The target was alanine acetyltransferase from Bacillaceae: MFTHRIDSATYMKLLEPQDSDKLYQLIDSSREHLRQWLPWVDQNTTVEHSRQFIQHTLDQFASNNGFTAGIWYQGALAGVIGFHKIDWSNRSTSLGYWLGEEYTGLGLMQKAVSKSLDYAFLELRLNRVEIRSAIGNVRSRRIPEKLNFTHEGTIRQAEKLVYGYVNHNVYGMLLEEWEAKENSKTNDDETNG

The starting antibody Fv, numbered sequentially along each chain, was: VH: QVQLQESGPGLVKPSETLSLTCTVSGGSISNYYWSWVRQPPGKGLEWIGYIFNSNDPVYNPSLKSRLTISVDMSKSQFSLTLSSATAADTAVYYCARLDDEDEILYIAYWGQGTLVTVSS VL: DIVMTQSPLSLPVTPGEPASISCRSSQSLEKFGEHKYLAWYLQKPGQSPQLLIYLGSNRASGVPDRFSGSGSGTDFTLKISRVEAEDVGVYYCMQSFHEPFTFGQGTRLEIK

Modelled complex:
Amino acid sequence: MFTHRIDSATYMKLLEPQDSDKLYQLIDSSREHLRQWLPWVDQNTTVEHSRQFIQHTLDQFASNNGFTAGIWYQGALAGVIGFHKIDWSNRSTSLGYWLGEEYTGLGLMQKAVSKSLDYAFLELRLNRVEIRSAIGNVRSRRIPEKLNFTHEGTIRQAEKLVYGYVNHNVYGMLLEEWEAKENSKTNDDETNG
Amino acid sequence: QVQLQESGPGLVKPSETLSLTCTVSGGSISNYYWSWVRQPPGKGLEWIGYIFNSNDPVYNPSLKSRLTISVDMSKSQFSLTLSSATAADTAVYYCARLDDEDEILYIAYWGQGTLVTVSS
Amino acid sequence: DIVMTQSPLSLPVTPGEPASISCRSSQSLEKFGEHKYLAWYLQKPGQSPQLLIYLGSNRASGVPDRFSGSGSGTDFTLKISRVEAEDVGVYYCMQSFHEPFTFGQGTRLEIK
């Protein structure tokens, strides 16, 4: 997936090495906001760290084992979304995402996740997409909840953050459920006045 | 059309818990933001908090230590409790549905309001 | 907390004439030149508040086109092009840019 238009102001595009400065600037300007839930931010302190991250995600993409895209809003890098590794034998993956602080509250991530599900289910023909979110990360949890993921359980002390261990909720979406939701949207559009 | 109706005791003694329920009809309770707002008699409006689904509350910091908002999906109801009530909590309490456009929230529907008086 | 300041607080108007209500916030309610976290409500005597305007300028369903919202940054205005008797009540602006959501003090519109 190289570029997917979400709306007139927003698109998703695979991160490339030339994006390293913009990615670093987004992380650095949002560091206090991101640190609450993302333990890696304190280890990303130079543009070179961001360039190495992008290179790693491109190697992952070249190995058919996931991707990482930038979310671009009005021409600026607003956030990141991507699949962690892909289990091809079970046709399953997990989705990770974040937005820079000033780009929250605009509906960008819900749209980006929805497009990523279309890609996972319709183009990659996966059967399952998973999202894990810290229980206290209200903003991140709203995404799978609003998209009607199934809450499948809680993994205790799943992640160490700067202030201690946190539990993760596990949300799952299945191909069958996504197809039924898309068919329901079509029927609702045709029958709603 | 969605309709919201507040219910609960109209009189609460100081130091006791104020408790209200909002019954939602004419629409789904899932995947919406549900909120409480209050208005002391003759005064302006104060936002209390909201909840998205059954386990995602956001509270006004001024009330947070005393406040619980919860949702009962099976009854299509959401609730407010405010512990350690004082005379300052005397107000008309409104339940509300928040709608959003791209996460920009606004109060789309209001209940009829119910007066709660905190008095000995 | 974002402080919302309305003016005037009392607005006597002759029927058929225009009215204008100002709402000023202690910080910008706008993102990226277009996203406005501001709504207007009318509370008619003895009633619950009702939505008039959301996102700064969008009229809610059923609201007459004599009501319009405008503004940007920290300064927002509700205009009524021709006041009618049914417009009597208290008008509130509300911001949803940051929790806690906060309201202006209210503007009481009365017929002279």

All structures and binding outcomes here were predicted by computer, not measured.

The first mutant, heavy-chain D56→W + V58→Y, presumably bound far less well than the baseline, at that point the starting design. D56 had rested against target V138, near the like charge of E145, while V58 grazed target R142. No reliable bound pose emerged, so crowding by the two aromatic rings remained only a possible explanation.

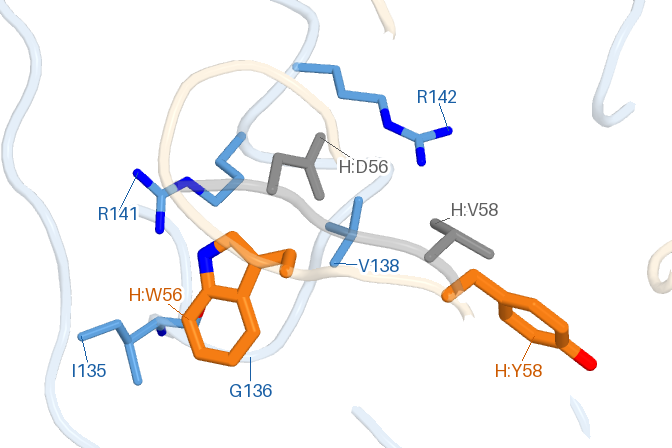
Heavy-chain D56→W + V58→Y near target V138, R141 and R142, with old side chains gray, new ones orange and target residues blue. The close-ups each come from a single predicted structure, whose polar contacts are dashed; the description keeps to bonds found in a majority of the models.

The predicted effect of heavy-chain V58→I on binding was neutral. Isoleucine brushed target R142 just as valine had, so the extra carbon apparently added little. Light-chain E34 lost its hydrogen bond to target Y73, and the baseline kept valine.

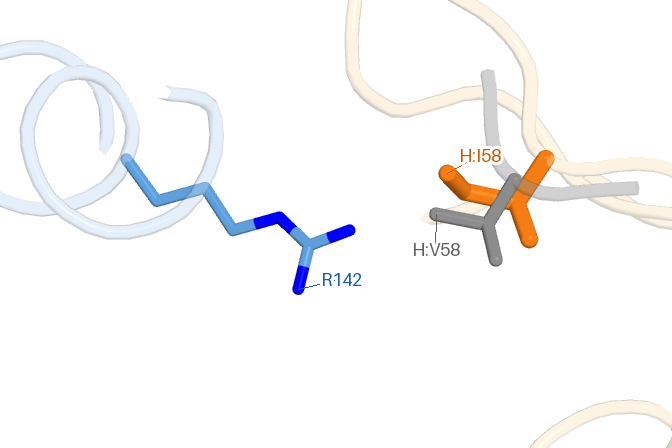
Heavy-chain V58→I beside target R142.

Introducing heavy-chain N55→K + D102→I sharply lowered the predicted affinity. N55 had hydrogen-bonded to target R141, and D102 had formed a backbone hydrogen bond with target G107 and a salt bridge with K111. The mutant could not be placed with confidence and was dropped. Adding a positive charge and removing a negative one probably suited this basic surface poorly.

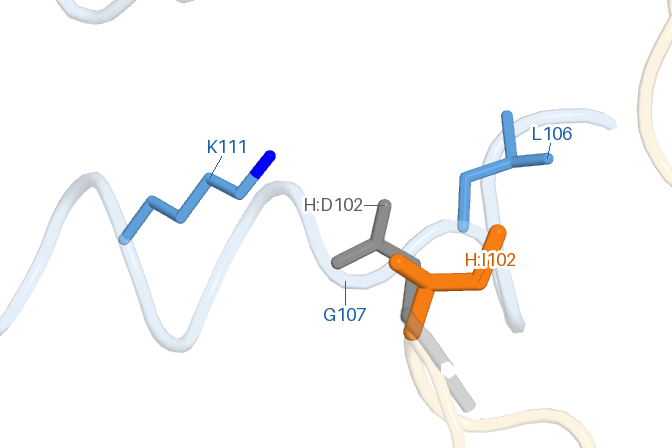
Heavy-chain D102→I near target L106, G107 and K111.

Next came heavy-chain F52→L, which helped predicted binding. In CDR-H2, phenylalanine had lain against R142, E145 and K146 on a target helix, and leucine kept the latter two. Heavy-chain N55 now met target E145, and heavy-chain D56 traded its contact with target V138 for hydrogen bonds to R141 and N169. Although other contacts were lost, the smaller side chain may have let the loop settle better. This mutant became the baseline.

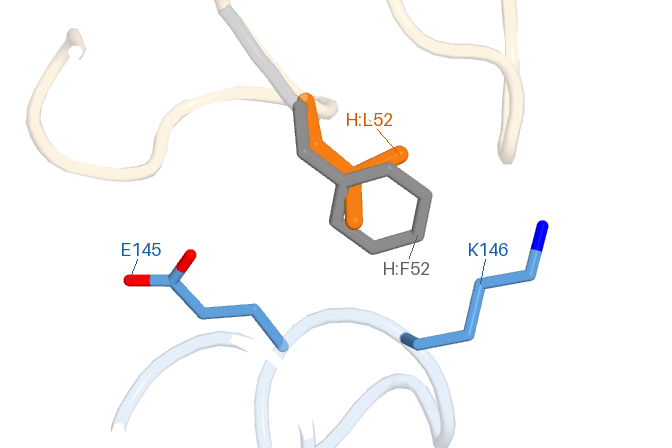
Heavy-chain F52→L against target E145 and K146, with the old binder laid onto the new pose.

For heavy-chain L105→D + light-chain F32→L, the computed result was a large gain in binding over the baseline. L105 had leaned on target R142, whereas aspartate formed salt bridges with both R139 and R142. Light-chain L32 covered the same target residues as phenylalanine: Y73, E102, Y103 and L106. Charge pairing offered a plausible explanation, but neither swap was tested alone. Both were carried forward.

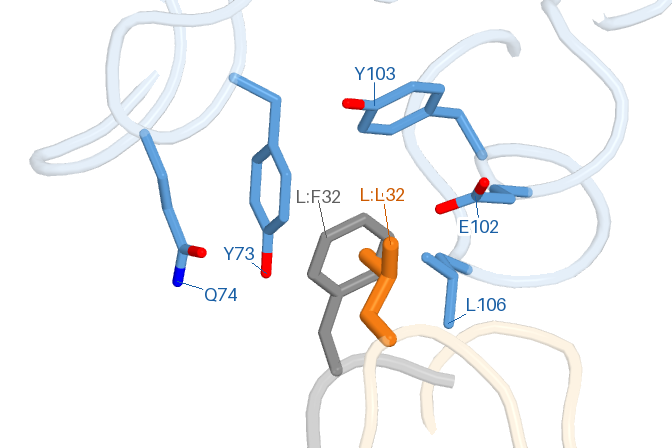
Light-chain F32→L among target Y73, E102, Y103 and L106.

In terms of binding, heavy-chain N55→S + light-chain G33→E presumably made the antibody inferior to the baseline. Serine touched target E145 as asparagine had, and light-chain position 33 had no lasting target contact before or after. The contacts did not explain the loss, and neither swap was kept.

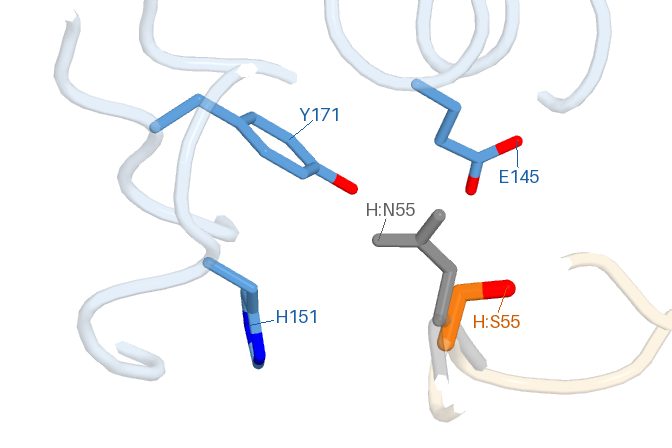
Heavy-chain N55→S near target E145, H151 and Y171.

The modelled effect of heavy-chain D56→N + light-chain E99→Y on binding was negative. N56 preserved the hydrogen bonds to target R141 and N169, while light-chain position 99 exchanged a salt bridge with target R139 for packing against V138. Heavy-chain E103 picked up a bridge to target R139, but removing two acids near so many arginines may still have been costly. The baseline stood.

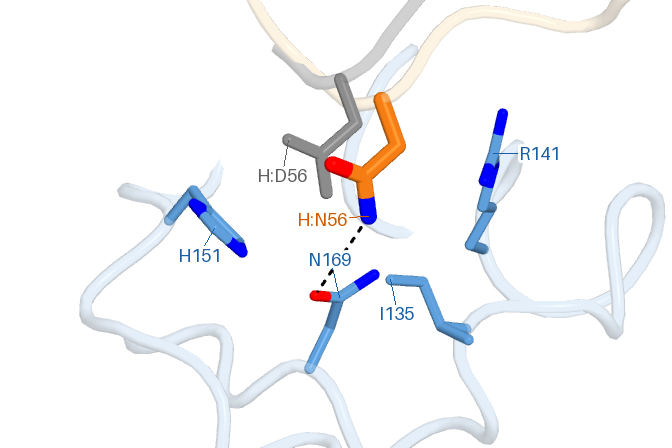
Heavy-chain D56→N near target R141, H151 and N169.

Introducing light-chain F97→L + E99→L raised the predicted affinity. In CDR-L3, F97 had made no stable target contact, but the L97 backbone hydrogen-bonded to target R139. Position 99 gave up its salt bridge to that arginine and settled against target V138, a natural hydrophobic partner for leucine. Heavy-chain D100 and E103 gained bridges to target R142 and R139, respectively, perhaps compensating. The pair entered the baseline together.

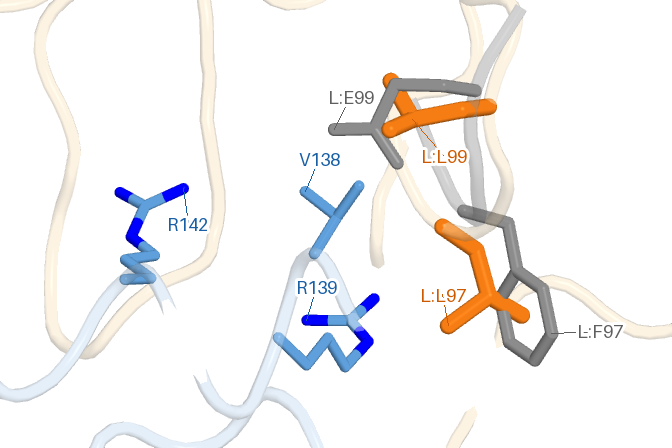
Light-chain F97→L + E99→L beside target V138, R139 and R142.

Then came heavy-chain Y50→F + light-chain L32→I, which hurt predicted binding. Either ring at heavy-chain position 50 only skimmed target V138 and R142. Isoleucine gained a backbone hydrogen bond with target E102 but lost leucine's contacts with Y73 and L106, and heavy-chain D102 lost its bridge to target K111. Branching closer to the backbone may have fitted this patch less well. Both swaps were discarded.

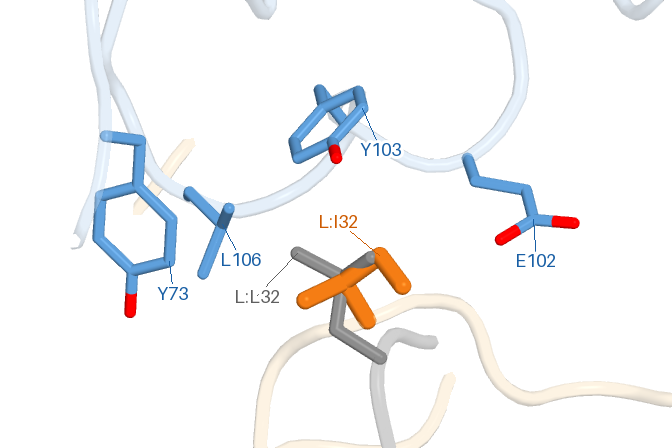
Light-chain L32→I among target Y73, E102, Y103 and L106.

For heavy-chain N31→W + N55→P, the computed result was a loss of binding relative to the baseline. N31 had scarcely reached target N148, whereas tryptophan lay against target K181 and made a backbone hydrogen bond to K146. Proline shifted the contact at position 55 from target E145 to H151. Its rigidity may have outweighed the new contacts, and the pair was set aside.

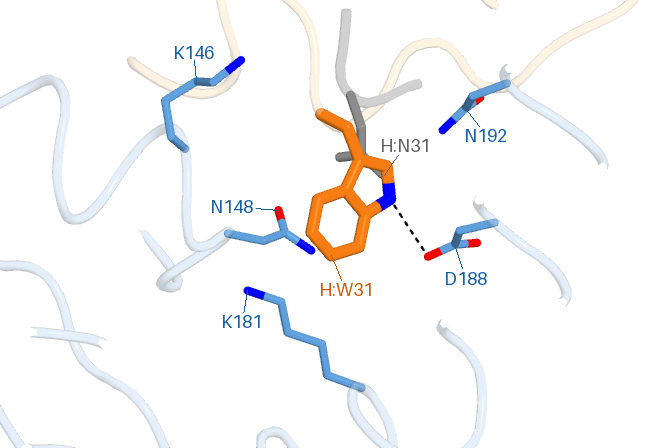
Heavy-chain N31→W near target K146, N148 and K181.

On its own, heavy-chain N55→A presumably left the antibody a poorer binder than the baseline. Alanine still touched target E145, and heavy-chain Y33 gained a hydrogen bond to that residue, so the contacts gave no clear reason. Asparagine, which perhaps supported the loop's shape, was retained.

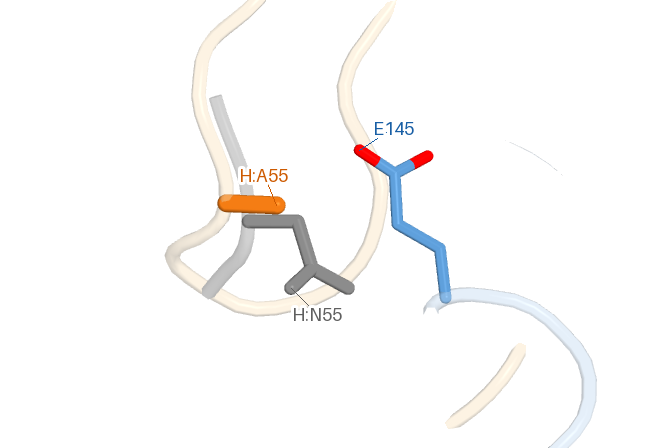
Heavy-chain N55→A beside target E145.

The predicted effect of heavy-chain D105→G + light-chain L99→Y on binding was strongly negative. Glycine removed the salt bridge to target R142. Tyrosine kept leucine's contact with target V138 and hydrogen-bonded to R142, as did heavy-chain Y33. Those neutral partners may have been poor substitutes for an acid, though tyrosine's bulk could also have mattered. The baseline was unchanged.

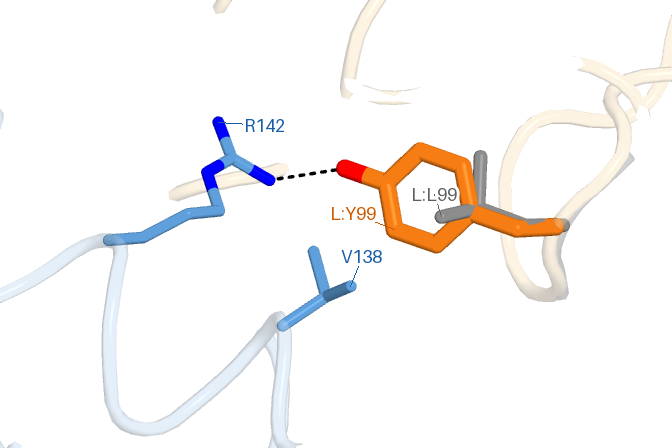
Light-chain L99→Y beside target V138 and R142.

Introducing heavy-chain E103→F + light-chain L32→R greatly reduced the expected affinity. Phenylalanine lay against target G107, Q110, R142 and I143, but lacked glutamate's salt bridge to R139 and hydrogen bond to the G107 backbone. Arginine kept only target Y103 and L106 of leucine's partners. Heavy-chain D102 also lost its bonds to target G107 and K111, suggesting a wider disturbance of CDR-H3. Neither swap was adopted.

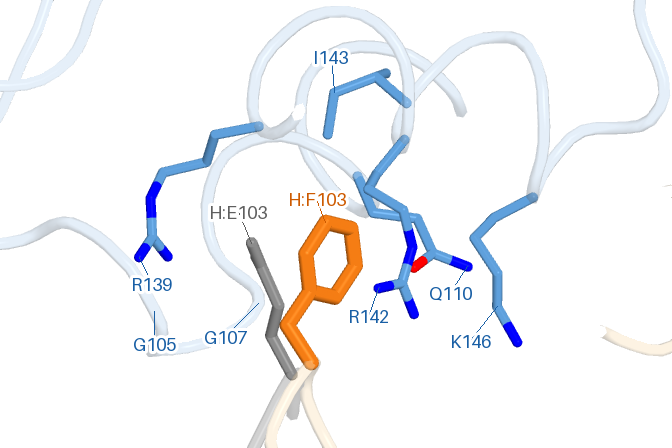
Heavy-chain E103→F among target G107, Q110, R139, R142 and I143.

The next mutant, heavy-chain Y33→F + D100→P, badly hurt predicted binding. Y33 had rested on target R142 and K146, and D100 had formed salt bridges with both. No trustworthy pose was found, leaving the lost charge, the stiffened backbone and the missing hydroxyl all as possible causes. The mutant was dropped.

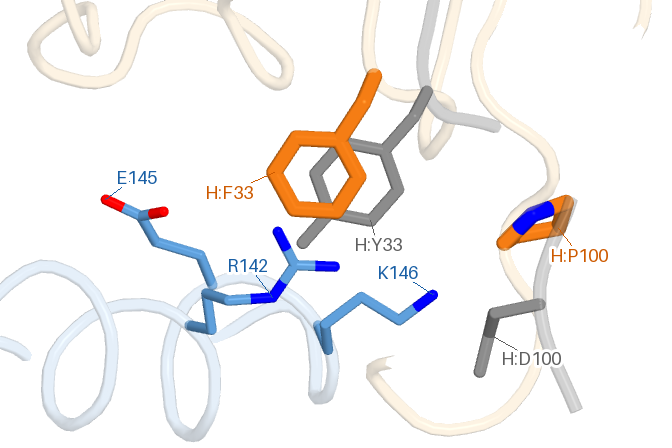
Heavy-chain Y33→F + D100→P near target R142, E145 and K146.

For light-chain L32→Y, the computed result was a large loss of binding relative to the baseline. Leucine had spanned target Y73, E102, Y103 and L106, while tyrosine held only Y103. Phenylalanine had reached the whole patch in earlier designs, so the added hydroxyl may have been harder to accommodate than the ring. Leucine stayed.

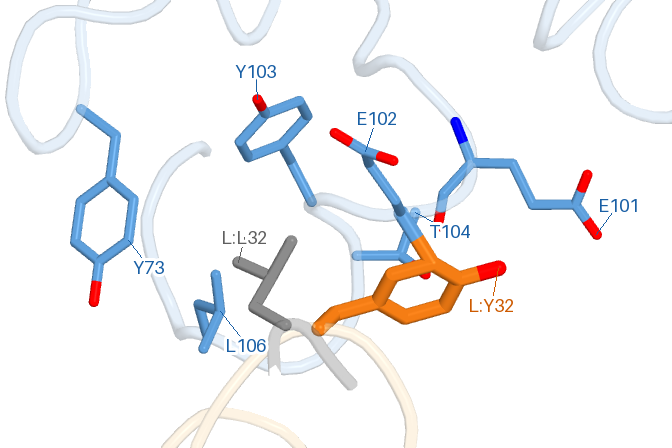
Light-chain L32→Y among target Y73, E102, Y103 and L106.

Heavy-chain N31→T + light-chain L32→D presumably made binding inferior to the baseline's. Threonine lost a marginal contact with target N148. Aspartate replaced leucine's broad packing with a hydrogen bond to target Y73, while light-chain E34 and H35 lost theirs to target Q74 and Y73. An acid probably suited this largely hydrophobic patch poorly, especially beside target E102. Neither swap was kept.

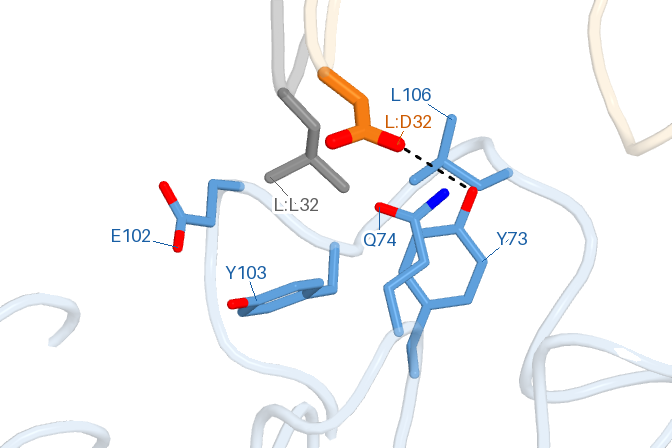
Light-chain L32→D near target Y73, Q74, E102, Y103 and L106.

The best design carried heavy-chain F52→L + L105→D and light-chain F32→L + F97→L + E99→L. Its interface was confidently modelled, and it was predicted to bind far better than the start: VH: QVQLQESGPGLVKPSETLSLTCTVSGGSISNYYWSWVRQPPGKGLEWIGYILNSNDPVYNPSLKSRLTISVDMSKSQFSLTLSSATAADTAVYYCARLDDEDEIDYIAYWGQGTLVTVSS VL: DIVMTQSPLSLPVTPGEPASISCRSSQSLEKLGEHKYLAWYLQKPGQSPQLLIYLGSNRASGVPDRFSGSGSGTDFTLKISRVEAEDVGVYYCMQSLHLPFTFGQGTRLEIK

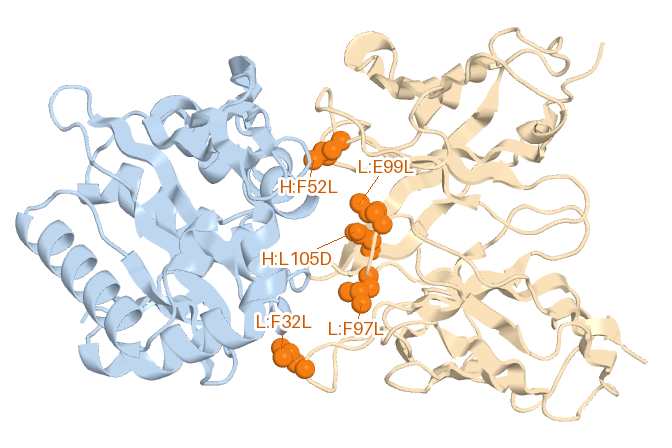
The final complex, with the target pale blue, the antibody pale orange and side chains that differ from the start as orange spheres.

Overall, the predictions favored an acidic CDR-H3 facing the target's basic residues. Heavy-chain D100 paired with target R142 and K146, D102 with target K111, E103 with target R139, and D105 with target R142. Every mutant that removed one of these acids fared far worse, although each carried a second swap.

Around those charges, the predictions favored medium-sized hydrophobic side chains: heavy-chain L52 against target E145 and K146, light-chain L99 against target V138 (introduced together with light-chain L97), and light-chain L32 across target Y73, E102, Y103 and L106. Heavy-chain position 55 did best as asparagine.

The clearest choices to avoid were tyrosine at light-chain position 32 and alanine at heavy-chain position 55, each tested alone. Paired swaps also argued against isoleucine or a charge at light-chain position 32, tyrosine at light-chain position 99, and large aromatics at heavy-chain positions 56 and 58.